Biochemist: The target is gas vesicle protein G1 from Halobacterium salinarum: MFIIDDLFVSPFFSLLDILQTMALDEMYDTKSIRDDIKENQLLYEVGERSDEEYQQRKQALESQLEMAEQVQEQMRDRMEVKK

The starting minibinder is: SEKELEYAIMRGMLSYAVENLYIFHNLIKLIAARSKSSEEISDANEVVSDIENFISAFAGAKDEELAKLMGDVMKLLIKIYNFFKAHRARKAAQ

The predicted pose of the binder on its target:
């Protein structure tokens, strides 16, 4: 039978705290994703990218931006920001 | 009863873990989407799958299954830690 005690509870919360800190350190620079979106548009407009490559990259980058914004919101709502 | 209290505590801890796992899941997917390392992408996909499987298992869990899920979540959190550690090492080597 599992018994809740310090041998399990303390490592559980300590590891989650470490992971939360590591996740905050990986908080994305959405500027990089937005810069890539602008570059894709520019290269398409100047004839350096085909319609197919442009649409493929646009779709992927917009999905990545949405994911990054969702992660930022989740962290803001659920995790305290360390100093 | 004492047994019912233990189940409630485990459900609370697992629920708290799941709230965090959803965030880690989305972050790891984003890391994979922007990664240039096939090894990192493969590892990320495995971790994402393990997170999804855990969340599904918890959602349908009976009280008798909670102790096993406590062990399972600890193993999963360690796997996520190792993924983040490898990712940080990869970034530092760029």
């Amino acid at each position: 039978m599992f018994i809740i005690d310090d041998l399990f509870v303390s490592p559980f919360f300590s590891l989650l705290d470490i992971l939360q800190t590591m996740a905050l350190d990986e908080m994305y620079d959405t500027k990089s994703i937005r810069d890539d979106i602008k570059e894709n548009q520019l290269l398409y407009e100047v004839g350096e990218r085909s319609d197919e490559e442009y649409q493929q990259r646009k779709q992927a980058l917009e999905s990545q931006l949405e994911m990054a914004e969702q992660v930022q919101e989740q962290m803001r709502d659920r995790m305290e920001v360390k100093k | 009863s004492e047994k019912e209290l233990e189940y409630a505590i485990m459900r609370g801890m697992l629920s708290y873990a799941v709230e965090n796992l959803y965030i880690f899941h989305n972050l790891i997917k984003l890391i994979a989407a922007r990664s240039k390392s096939s090894e990192e992408i493969s590892d990320a996909n495995e971790v994402v799958s393990d997170i999804e499987n855990f969340i599904s298992a918890f959602a349908g869990a009976k009280d008798e299954e909670l102790a096993k899920l406590m062990g399972d979540v600890m193993k999963l959190l360690i796997k996520i830690y190792n993924f983040f550690k490898a990712h940080r090492a990869r970034k530092a080597a760029q």

Structural biologist: All structures and changes in binding discussed here are computed predictions, not laboratory measurements.

Biochemist: What does the substitution E40D do to the binder?

Structural biologist: The mutant ranks about level with the starting design, which remains the incumbent, our best so far. Position 40 is on the binder's second helix, and neither acid makes steady contact with the target. Some contacts shift elsewhere, with no net benefit.

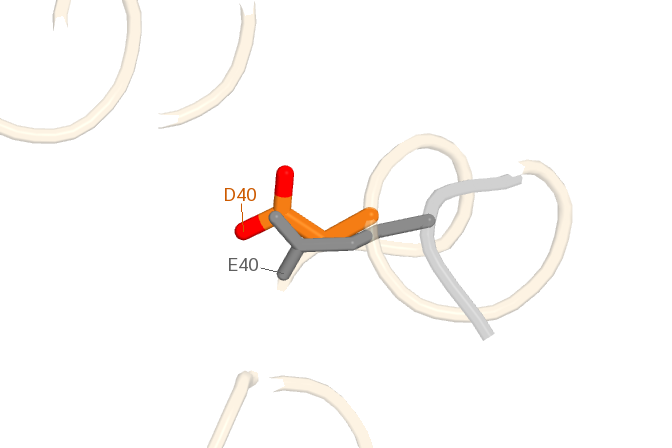
E40D, with the old side chain gray and the new one orange; target residues, otherwise blue, are too distant to be drawn. The close-ups each come from a single predicted structure, whose polar contacts are dashed; some don't hold up in repeat predictions, and the text doesn't count them.

Biochemist: What about N20D, on the first helix?

Structural biologist: It ranks higher and becomes the incumbent. The asparagine rests against target L16 and hydrogen-bonds to target Q20. Aspartate keeps both contacts and adds a salt bridge to target R78, while binder Y16 trades its hydrogen bond with target Q20 for a backbone one with R78. The likely advantage is a negative charge beside the arginine, with almost no change in shape.

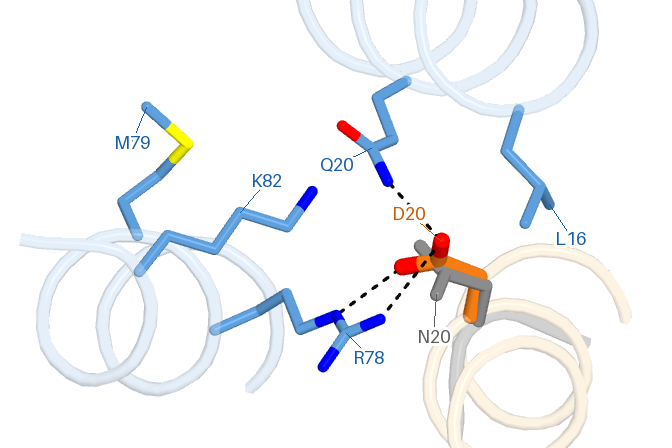
N20D with target L16, Q20, R78, M79 and K82.

Biochemist: And I23Q, a turn further along?

Structural biologist: That ranks lower, so isoleucine stays. It lies against target Q74, M75 and R78, whereas glutamine, in an altered pose, only grazes target A23, L24 and M27. Binder Y16 and D20 also lose their hold on R78. I infer that a hydrophobic side chain here helps seat this part of the target.

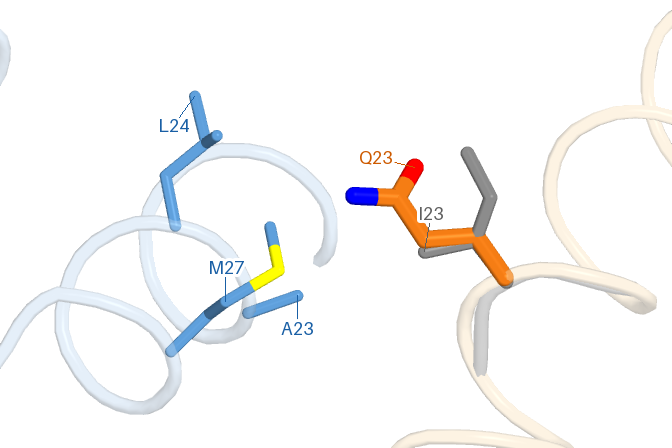
I23Q, with the old binder laid onto the new pose, and target A23, L24 and M27.

Biochemist: How does M13Y+A67F fare?

Structural biologist: Its rank is essentially unchanged, and neither substitution is kept. On the first helix, methionine touches target F8, V9, F12 and F13; tyrosine exchanges F8 for I4. On the third, phenylalanine reaches target I3, where alanine has no steady partner. Together, the larger rings rearrange hydrophobic contacts without evident gain.

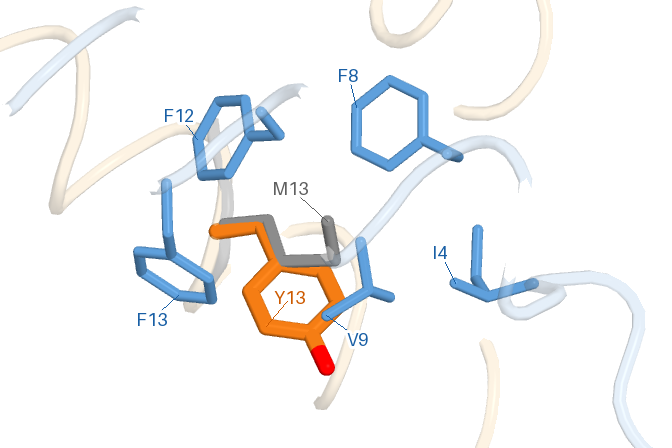
M13Y with target I4, F8, V9, F12 and F13.

Biochemist: What happens with R34K+K85W?

Structural biologist: The pair ranks lower and is dropped. Binder R34, on the first helix, hydrogen-bonds to target S32 and Q64, leans on I33 and forms a salt bridge with D36. Lysine merely rests against target Y28 and Q64. At binder position 85, either residue just brushes target M22. Losing arginine's branched polar network is the plausible cause, though the substitutions aren't separated.

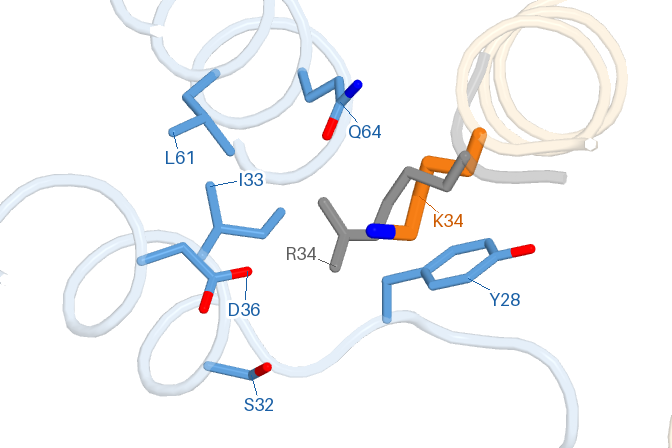
R34K with target Y28, S32, I33, D36, L61 and Q64.

Biochemist: And next door, A33N?

Structural biologist: It ties with the incumbent, so alanine remains. Alanine hardly reaches target Q64, while asparagine hydrogen-bonds to it. The new bond may do little more than replace bonds to water.

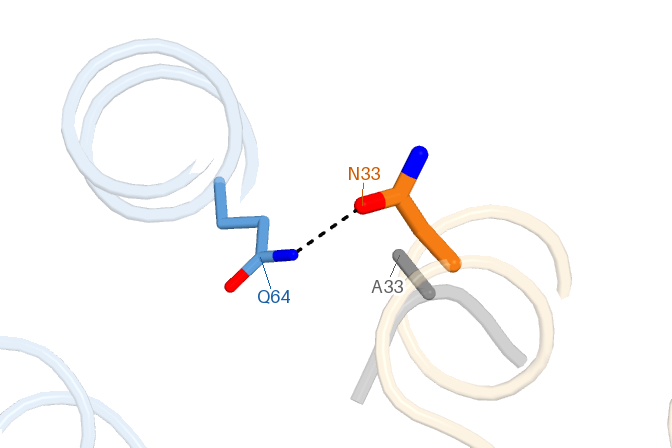
A33N beside target Q64.

Biochemist: Where does R88W, on the third helix, rank?

Structural biologist: About the same, and it isn't adopted. Arginine contacts target M22. Tryptophan does too, and also meets target D25 and hydrogen-bonds to E26. The contacts don't explain why that broader footprint brings no gain.

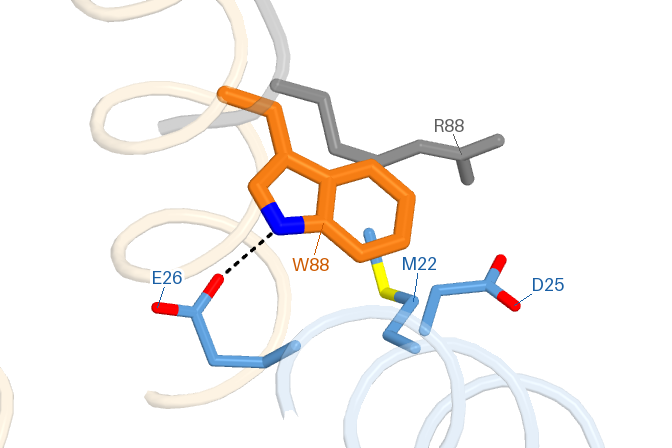
R88W with target M22, D25 and E26.

Biochemist: What comes of F24V, on the first helix?

Structural biologist: This mutant ranks slightly lower, so phenylalanine is retained. Its ring lies against target L19 and A23, while valine has no lasting contact. The smaller side chain is probably too short to reach that hydrophobic surface.

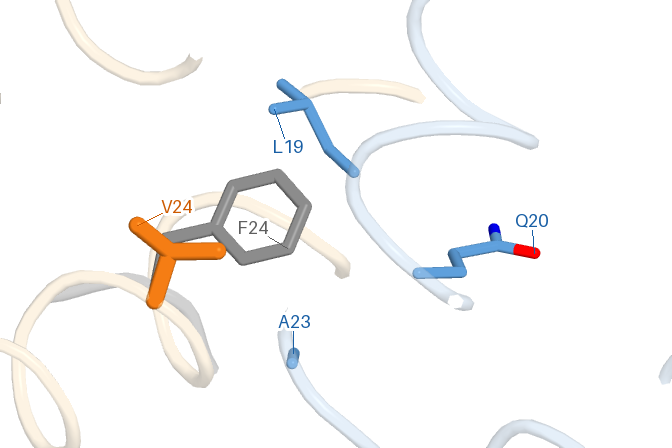
F24V with target L19, Q20 and A23.

Biochemist: How about K85E, on the third helix?

Structural biologist: It ranks higher and joins N20D in the incumbent. Lysine only skims target M22, whereas glutamate settles against it, and elsewhere binder D20 gains a salt bridge to target K82. Glutamate itself finds no charged partner on the target, so the local contacts offer little explanation.

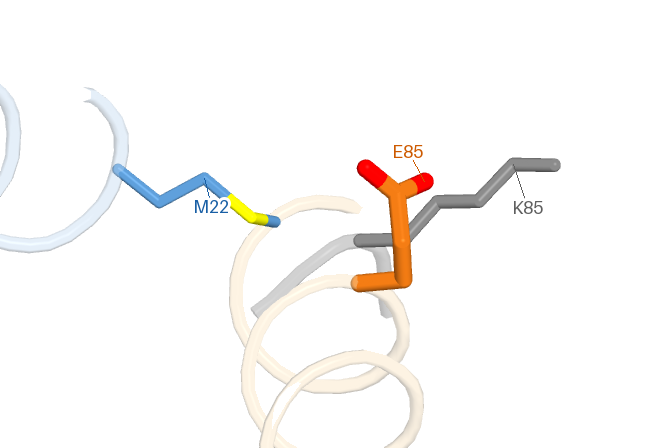
K85E beside target M22.

Biochemist: What does M10Y+K91R do?

Structural biologist: The ranking holds steady, and the incumbent stands. On the first helix, methionine touches target F2 and I4; tyrosine touches I3 and I4 and hydrogen-bonds to the backbone of target M1 and I3. On the third, arginine keeps lysine's salt bridge to target E26 and adds D25. These extra polar links bring the pair no apparent advantage.

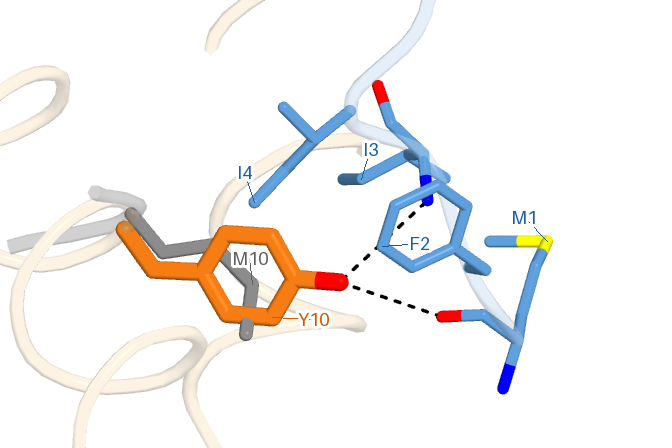
M10Y with target M1, F2, I3 and I4.

Biochemist: And D20N+I78G?

Structural biologist: That ranks lower and is set aside. Asparagine hydrogen-bonds to target Q20 and R78 but lacks aspartate's salt bridges to R78 and K82. Binder position 78 scarcely meets target L15 before or after. Lost charge fits the earlier N20D result, but glycine could also destabilize the third helix, so either may contribute.

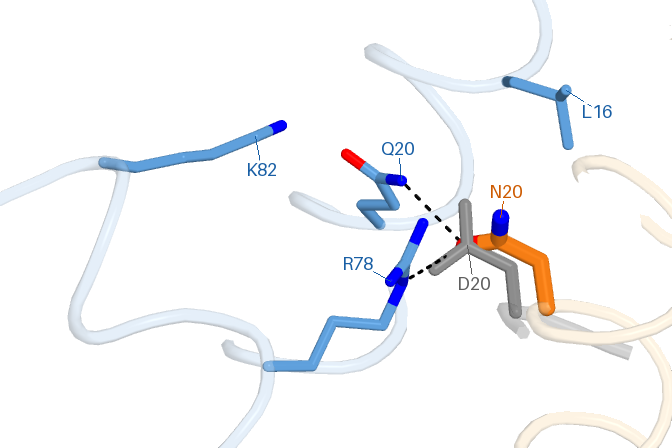
D20N with target L16, Q20, R78 and K82.

Biochemist: How does A17I, on the first helix, compare?

Structural biologist: It comes out level and isn't carried forward. Alanine contacts target F12 and L16, and isoleucine only L16, while contacts near the target's amino terminus reshuffle. The added bulk finds no new partner.

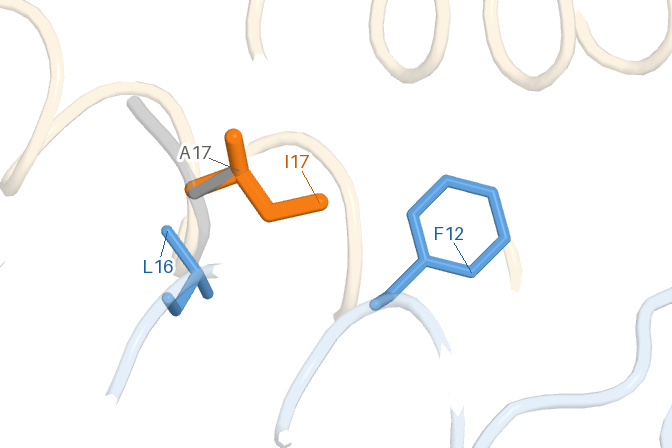
A17I with target F12 and L16.

Biochemist: What about M13I?

Structural biologist: There is no real change in rank, so methionine stays. Isoleucine keeps target F12 and picks up I4, but gives up F8, V9 and F13. Taken with the tyrosine mutant, this suggests that the position tolerates various hydrophobic shapes.

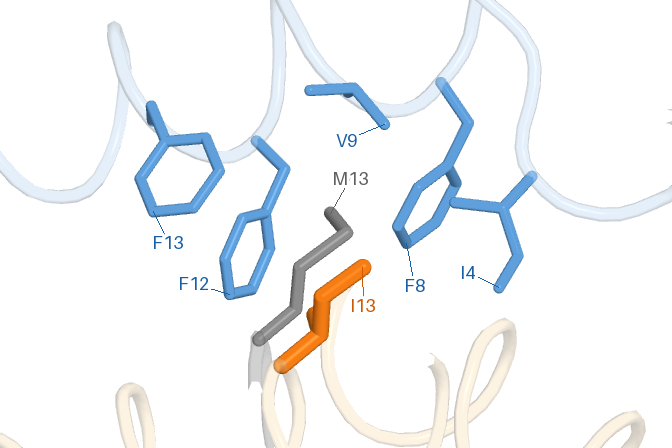
M13I with target I4, F8, V9, F12 and F13.

Biochemist: And A17G+Y22K, both on the first helix?

Structural biologist: Together they rank higher, and both enter the incumbent. Glycine retains only a trace of alanine's contact with target F12 and L16. Lysine, like the tyrosine it replaces, is at the edge of contact with target Q74. These contacts don't account for the improvement, and neither substitution can take the credit alone.

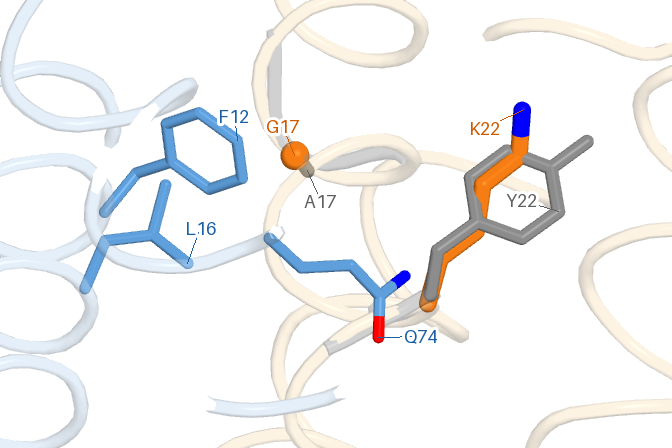
A17G+Y22K with target F12, L16 and Q74.

Biochemist: What is the effect of Y7I?

Structural biologist: The mutant ranks alongside the incumbent and isn't kept. Neither side chain, early in the first helix, engages the target steadily, though binder A67 and M70 now touch target F2.

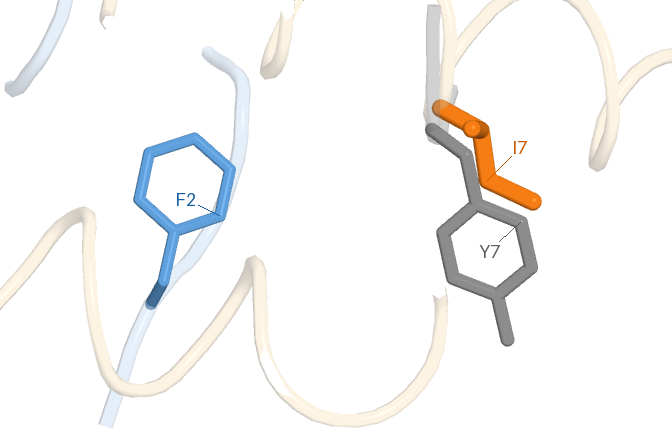
Y7I with target F2.

Biochemist: How does D20Q fare?

Structural biologist: It ranks lower, so aspartate stays. Glutamine still meets target L16 and hydrogen-bonds to target Q20, but the salt bridges to target R78 and K82 disappear, as do binder Y16's links to both. Binder E19 pairs with R78 instead, apparently without making up for the lost charge.

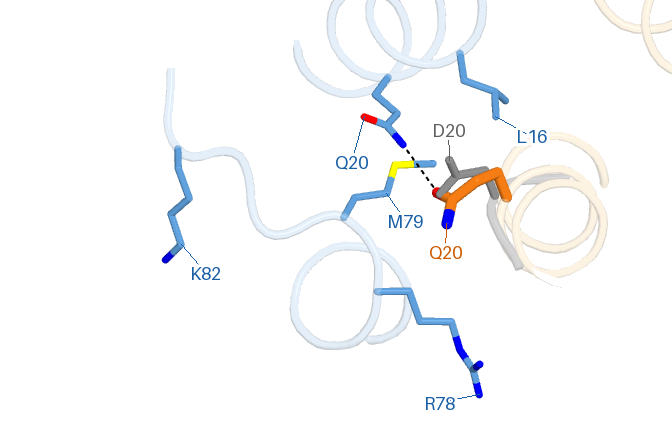
D20Q with target L16, Q20, R78, M79 and K82.

Biochemist: And E4D, near the start of the first helix?

Structural biologist: That is a tie, and glutamate remains. Neither acid has a stable partner on the target, and the charge is preserved, which probably leaves the interface little to respond to.

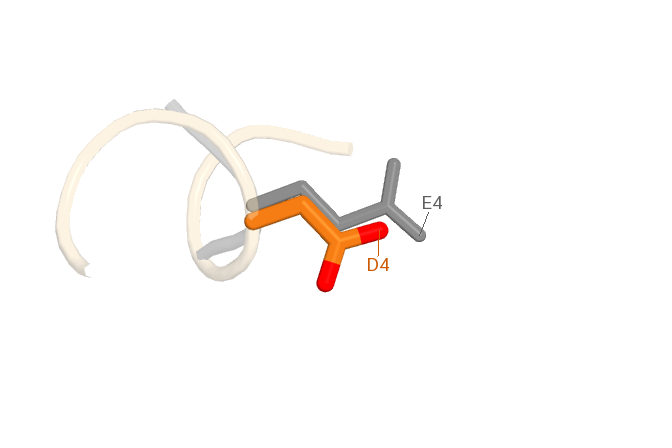
E4D, with no target residue near enough to be drawn.

Biochemist: What about reverting position 85, with E85K?

Structural biologist: It ranks about the same, so the incumbent keeps glutamate. Lysine again only skims target M22, and binder M74 loses touch with target P11. Glutamate's earlier advantage doesn't show here, so it may depend on the rest of the sequence.

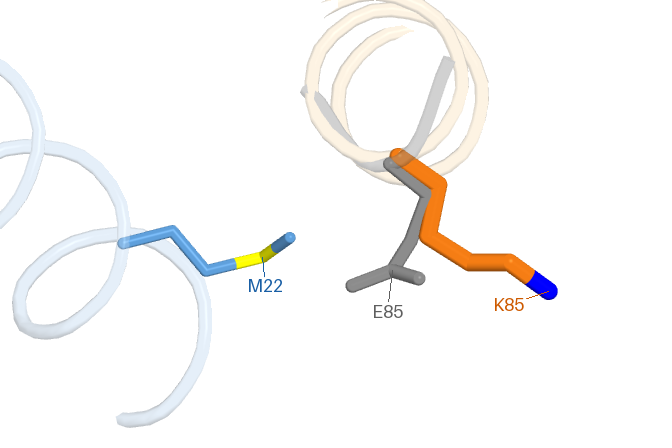
E85K beside target M22.

Biochemist: And D20K?

Structural biologist: That mutant ranks far lower and is discarded. Like glutamine, lysine touches target L16 and hydrogen-bonds to target Q20, while both salt bridges and binder Y16's links to target R78 and K82 are lost. It also brings a positive charge near those two basic residues, which plausibly explains the larger drop.

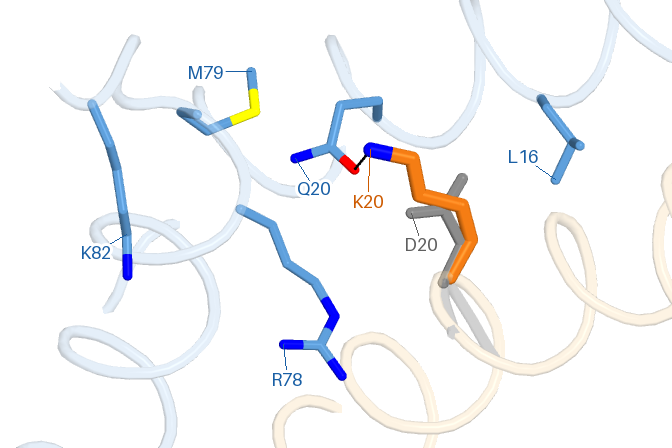
D20K with target L16, Q20, R78, M79 and K82.

Biochemist: Which design ranks highest overall?

Structural biologist: The one carrying A17G+N20D+Y22K+K85E. It ranks far higher than the start, with a confidently predicted interface. Its sequence is: SEKELEYAIMRGMLSYGVEDLKIFHNLIKLIAARSKSSEEISDANEVVSDIENFISAFAGAKDEELAKLMGDVMKLLIKIYNFFEAHRARKAAQ

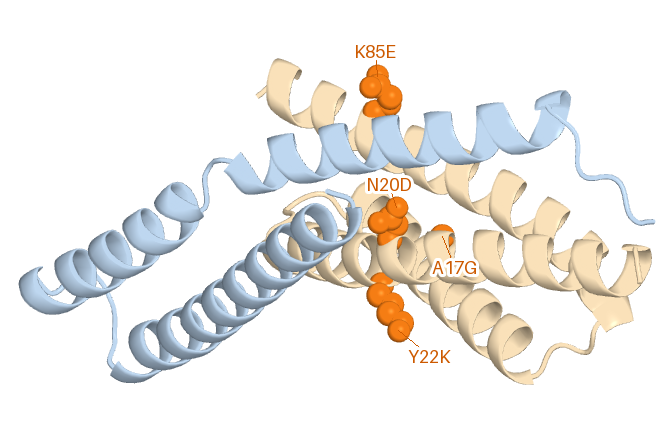
The final complex, with the target pale blue, the binder pale orange and the side chains changed by A17G+N20D+Y22K+K85E as orange spheres.

Biochemist: So what does this target want from a binder?

Structural biologist: The predictions favor a hydrophobic face on the first and third helices, bordered by well-placed charges. The clearest preference is aspartate at binder position 20, facing target R78 and K82. They also favor hydrophobic I23 against target Q74, M75 and R78, more mildly the large ring of F24 against target L19 and A23, and probably R34 reaching target S32, D36 and Q64.

Binder M13, M74, L77, Y81 and F84 cover the target's hydrophobic stretch from F8 to M22, and binder H87 and K91 meet target E26, though most of these positions are untested. A17G+Y22K is favored as a pair, and E85 less certainly.

The predictions argue against a neutral amide or, above all, a positive charge at binder position 20, a polar residue at 23, a small one at 24 and probably lysine at 34. Extra bulk or hydrogen bonds around the rim bring no predicted gain in binding.